A helical minibinder against a bacterial nucleotide pyrophosphohydrolase

The surface that this binder covers on its target, a bacterial nucleotide pyrophosphohydrolase, is formed almost entirely by helices and mixes nonpolar, polar and charged side chains. The binder is a helical protein of 74 residues. All structures and binding effects described here come from computation, not from experiment.

Target sequence: MKVSEYQNLAARTINPELTNNELEKHALFGMVGEIGEIHSIYQKTYQGHRINPEHLKKELGDLLWFISEFCTASEWTMEEIMQMNIDKLKSRYPEGFDTDNSLHRSEEDI

Starting binder sequence: SRARRAADEFMRHGPAGQEKVMLRHYRRMSPSTLRLRLGILRGLADSGRFSPEVQDFIEMMMSAVRQVQREQAQ

Mutated residues always belong to the binder, and each mutant is made from, and compared with, the best design so far. The starting design has no reliably modelled position on the target, so its residues have no assignable contacts.

The first mutant changes His25 to Tyr in the second helix. Predicted binding is essentially unchanged. The larger ring alone does not settle the binder in place, and the mutation is not kept.

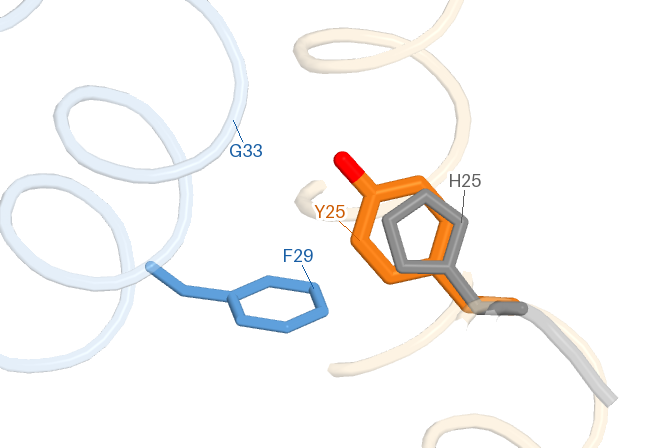
His25 to Tyr near target Phe29 and Gly33, with the old side chain gray, the new one orange and target residues blue. The close-ups each come from a single predicted structure, whose polar contacts are dashed; the text goes by what most predictions agree on, which may be fewer bonds.

Changing Arg66 to Glu reverses a charge in the fourth helix. This has no clear effect on predicted affinity and is set aside. The binder's placement remains uncertain.

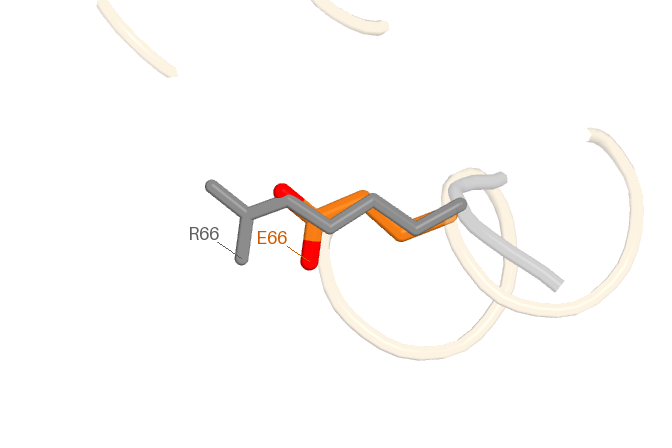
Arg66 to Glu, with no target residue near enough to be shown.

The next mutant combines Arg4 to Phe in the first helix with Leu36 to Thr and Arg37 to Phe in the third. Predicted binding stays about the same. Trading positive charges for aromatic rings yields no defined complex in this combination, and none of the mutations is retained.

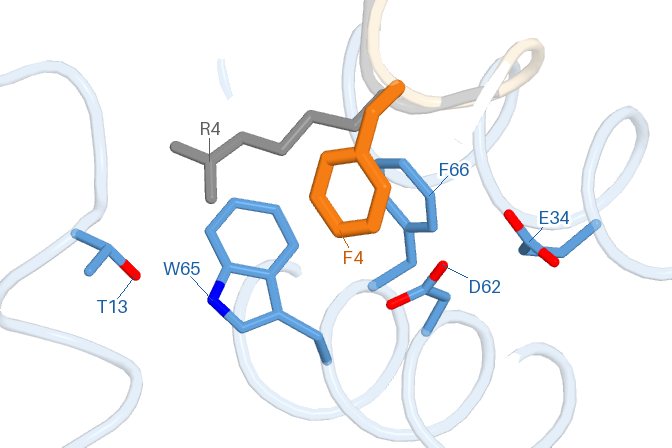
Arg4 to Phe, with target Thr13, Glu34, Asp62, Trp65 and Phe66.

Tyr26 to Phe, Leu44 to Arg and Glu53 to Pro alter the second, third and fourth helices together. The set is computed to be unfavorable and is dropped. Proline can disturb a helix and arginine is a poor substitute for a packing leucine, but the loss cannot be assigned to either.

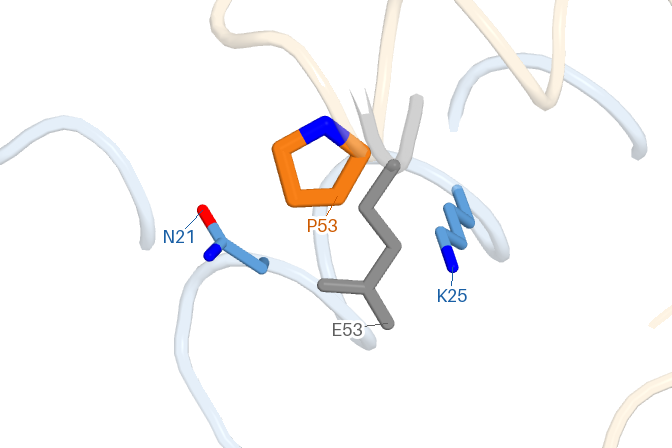
Glu53 to Pro, with target Asn21 and Lys25.

Another mutant joins Met11 to Val in the first helix with Thr33 to Leu and Ile40 to Phe in the third. Predicted affinity falls, so these are discarded. No dependable contacts are available to explain the decline.

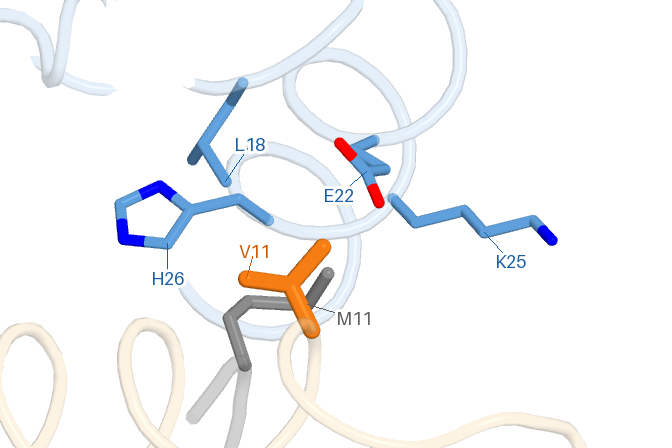
Met11 to Val, with target Leu18, Glu22, Lys25 and His26.

Ala7 to Gly removes a methyl group from the first helix. It is predicted to impair binding, and alanine stays. The complex is still undefined, though glycine plausibly costs both helix stability and a little packing surface.

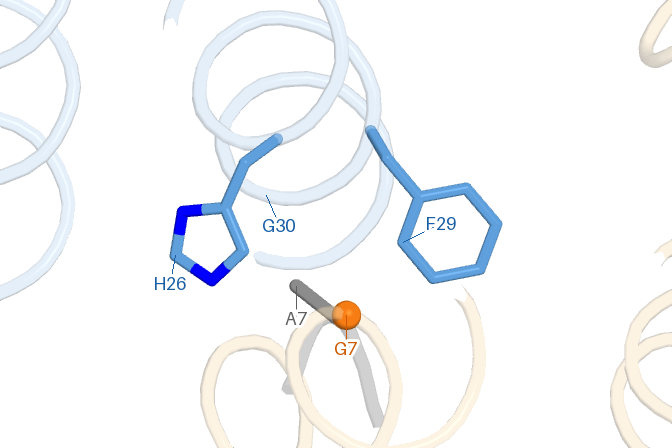
Ala7 to Gly, with target His26, Phe29 and Gly30.

Arg37 to Val puts a short, branched side chain in the third helix. Predicted binding is improved, and this becomes the best design so far. The binder now takes a defined position, with Val37 against target Val32. That nonpolar patch probably accommodates an uncharged side chain more readily than arginine.

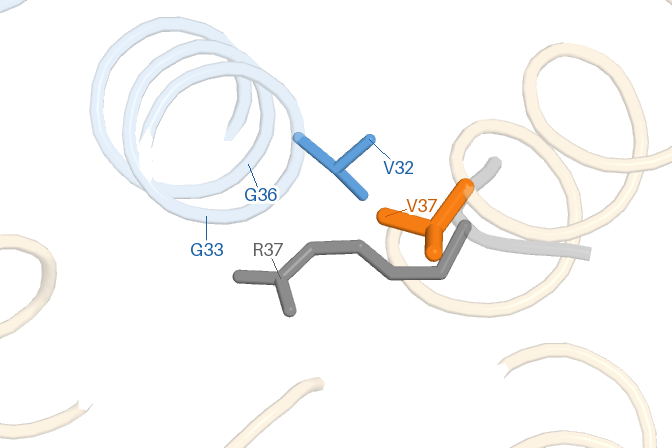
Arg37 to Val, with target Val32, Gly33 and Gly36.

In this complex, binder Phe10 in the first helix rests on target Phe29. Changing Phe10 to Val is expected to enhance affinity greatly, and the mutation is carried forward. Valine still touches Phe29, while new contacts form from binder Met11 to target Lys25, binder Tyr26 to target Phe29, and binder Phe50 to target Leu28. The bulky ring may have been keeping the surrounding surfaces apart.

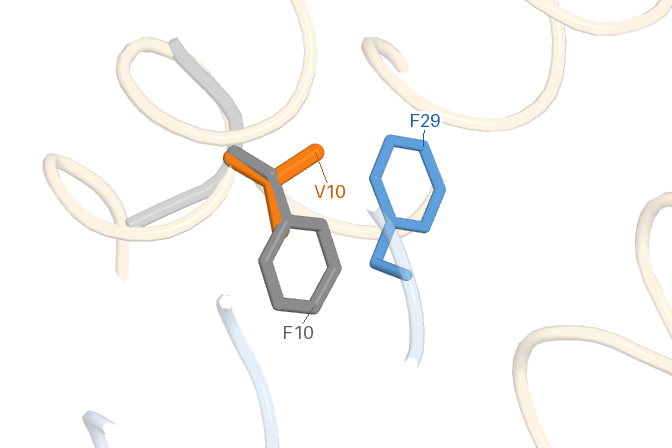
Phe10 to Val, with target Phe29.

The next mutant carries Met11 to Arg, Ser32 to Lys and Leu36 to His. Met11 lies against target Leu18, Glu22, Lys25 and His26, Ser32 hydrogen-bonds to target Gln43, and Leu36 touches target His39. Predicted affinity falls sharply, and the set is rejected. The binder loses its defined placement, perhaps because charged or polar groups replace nonpolar packing while a long lysine replaces a short hydrogen-bonding residue. Their separate effects are unknown.

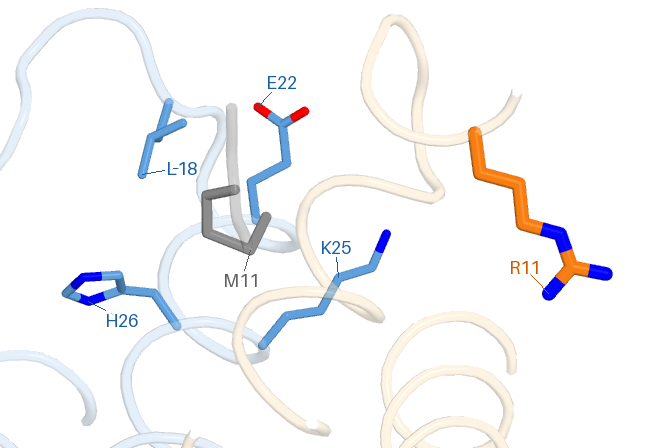
Met11 to Arg, with the mutant superimposed on the earlier design's pose beside target Leu18, Glu22, Lys25 and His26.

His25 to Tyr returns, now with Glu19 to Arg in the second helix and Glu59 to Leu in the fourth. His25 contacts target Phe29, whereas neither glutamate has a persistent partner on the target. The combination is predicted to improve binding, and all three mutations enter the best design so far. Tyr25 lies on target Phe29 and Gly33 and hydrogen-bonds to the Gly33 backbone and to Glu37, although binder Tyr26 loses contact with Phe29. Arg19 and Leu59 make no lasting target contacts. Tyrosine's reach offers a plausible explanation, but it brought no gain alone in the starting design and is not isolated here.

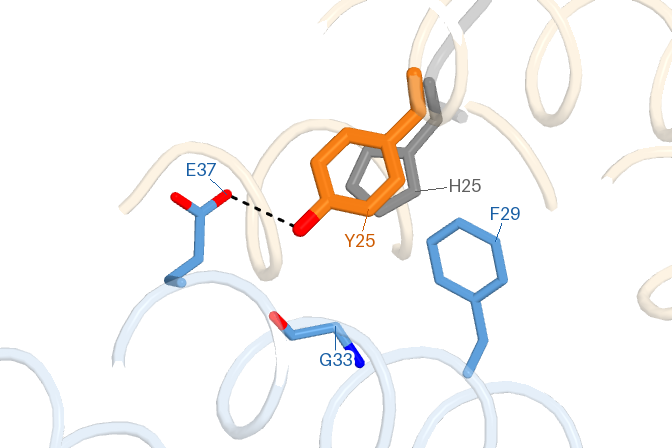
His25 to Tyr, with target Phe29, Gly33 and Glu37.

Val37 to Gln places a polar side chain at the contact with target Val32. Predicted binding is about the same, so valine remains. Glutamine also packs on Val32, joined by binder Ile40, which suggests that this position tolerates a neutral amide.

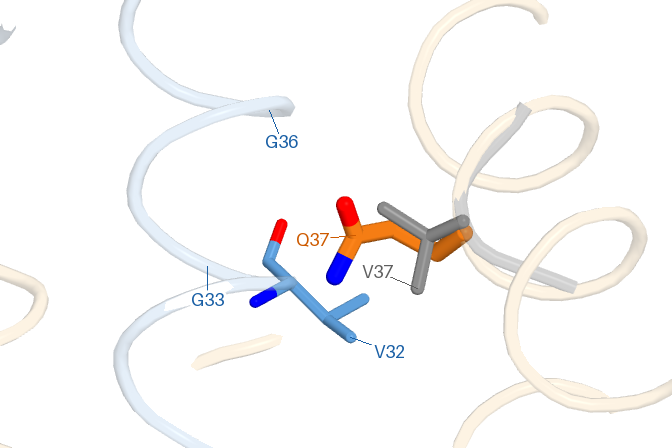
Val37 to Gln, with target Val32, Gly33 and Gly36.

Binder Phe57, in the fourth helix, lies against target Lys25 and Phe29. Changing Phe57 to Arg is expected to reduce affinity and is not adopted. Arginine still touches Lys25 but gives up Phe29 and brings like charges together, both likely penalties. Binder Met61 gains contact with target Val32, while the contacts of binder Met11 with Lys25 and binder Phe50 with Leu28 disappear.

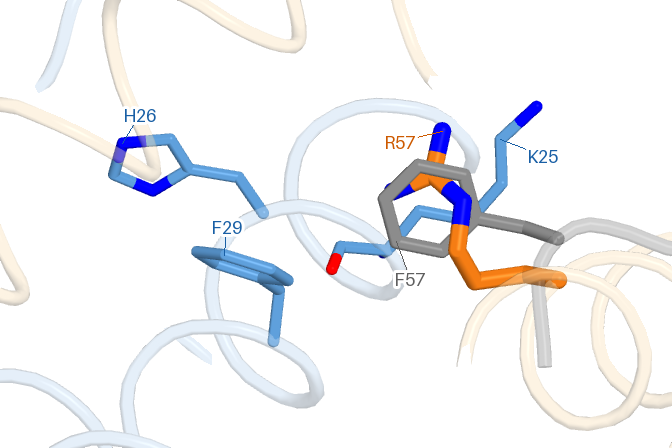
Phe57 to Arg, with target Lys25, His26 and Phe29.

Arg4 to Met replaces a residue that hydrogen-bonds to the backbone of target Thr13 and leans on Trp65 and Phe66. Predicted affinity hardly moves, and arginine is kept. Methionine loses the hydrogen bond but packs on target Asp62, Trp65 and Phe66, so a long chain across the aromatic rings may matter more than the charged tip.

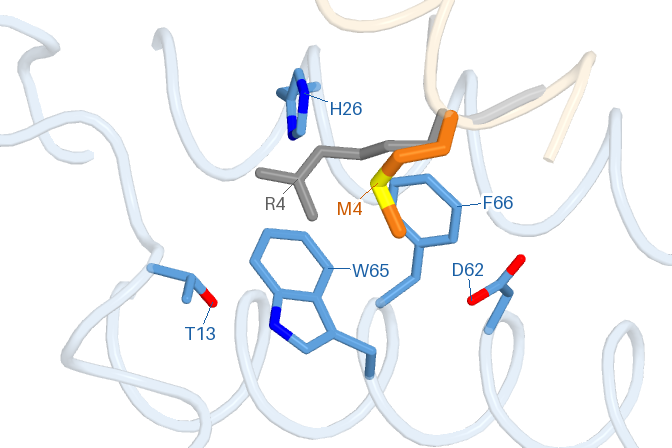
Arg4 to Met, with target Thr13, Asp62, Trp65 and Phe66.

Ala7 to Leu, Phe50 to Tyr and Phe57 to Tyr each enlarge a contact residue. Ala7 sits against target His26, Phe29 and Phe66, Phe50 extends from a loop to target Leu28, and Phe57 meets target Lys25 and Phe29. Together the mutations are computed to be strongly unfavorable, and they are abandoned. No reliable complex remains. Leucine may overcrowd the space around Ala7, or the added hydroxyls may lack partners, but this mutant cannot distinguish these causes.

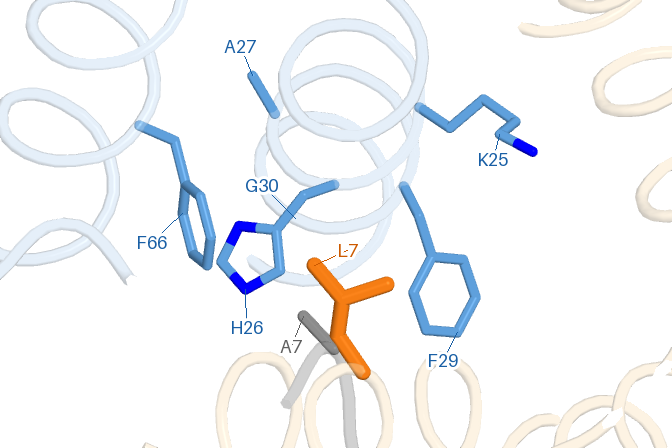
Ala7 to Leu, with target His26, Phe29, Gly30 and Phe66.

Val37 to Met lengthens the side chain resting on target Val32. Predicted binding shows no clear change, and valine again stays. Methionine reaches target Gly36 as well as Val32, and binder Tyr26 regains Phe29. With valine, glutamine and methionine performing alike, the earlier gain here may owe more to removing arginine than to a precise fit.

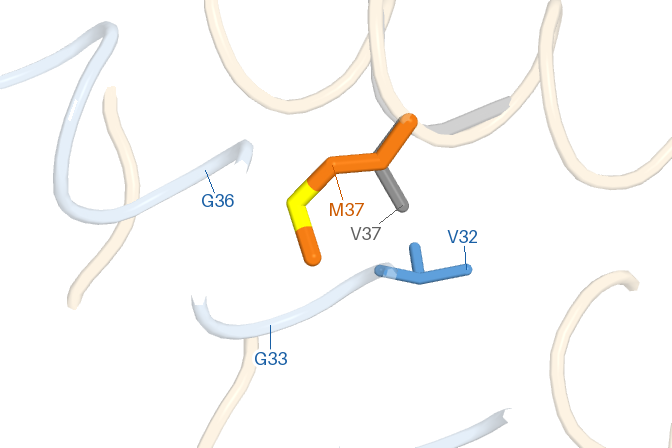
Val37 to Met, with target Val32, Gly33 and Gly36.

Ala6 to Tyr enlarges a first-helix residue that touches target Phe29. This leaves predicted affinity roughly where it was and is not carried forward. Tyrosine keeps the Phe29 contact, and binder Arg2 gains packing and a salt bridge with target Glu37. Why these additions bring no benefit is unclear.

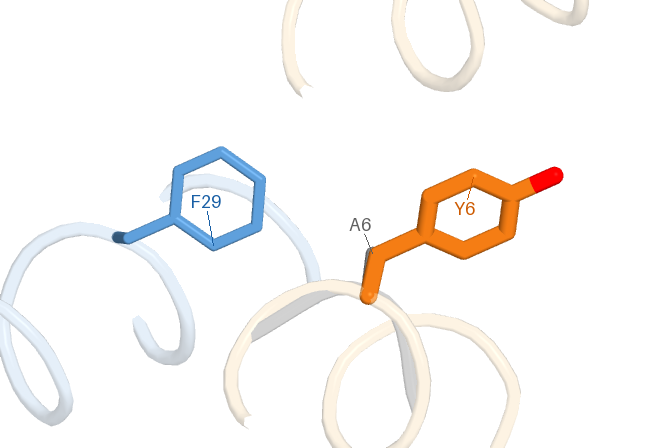
Ala6 to Tyr, with target Phe29.

The best design overall carries Phe10 to Val, Glu19 to Arg, His25 to Tyr, Arg37 to Val and Glu59 to Leu. Its predicted binding is far better than that of the start, and its interface is modelled with confidence.

Final binder sequence: SRARRAADEVMRHGPAGQRKVMLRYYRRMSPSTLRLVLGILRGLADSGRFSPEVQDFILMMMSAVRQVQREQAQ

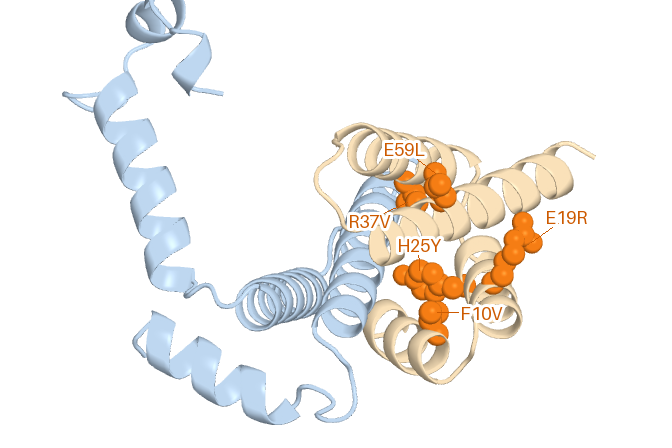
The whole final complex, with the target pale blue, the binder pale orange and side chains that differ from the start as orange spheres.

The predictions favor a binder that surrounds target Phe29 with nonpolar surface, supplied here by Ala6, Ala7, Val10, Met22, Tyr25, Phe57 and Met61. Size matters: valine is preferred to phenylalanine at binder position 10 and alanine to glycine at position 7, while position 6 accepts a ring. Target Val32, met by binder Val37 and Leu41, suits an uncharged residue at position 37. Binder Met11, Leu36 and Phe50 extend the packing, and either arginine or methionine at position 4 can cover target Trp65 and Phe66.

Polar contacts border this core in the model. Binder Tyr25 bonds to target Gly33 and Glu37, binder Ser30, Ser32 and Thr33 to target Gln43, and binder Glu53 forms a salt bridge with target Lys25, though their individual worth is untested. The predictions argue against arginine at position 37 or at position 57, beside target Lys25, and against enlarging several close-fitting residues or making them polar all at once.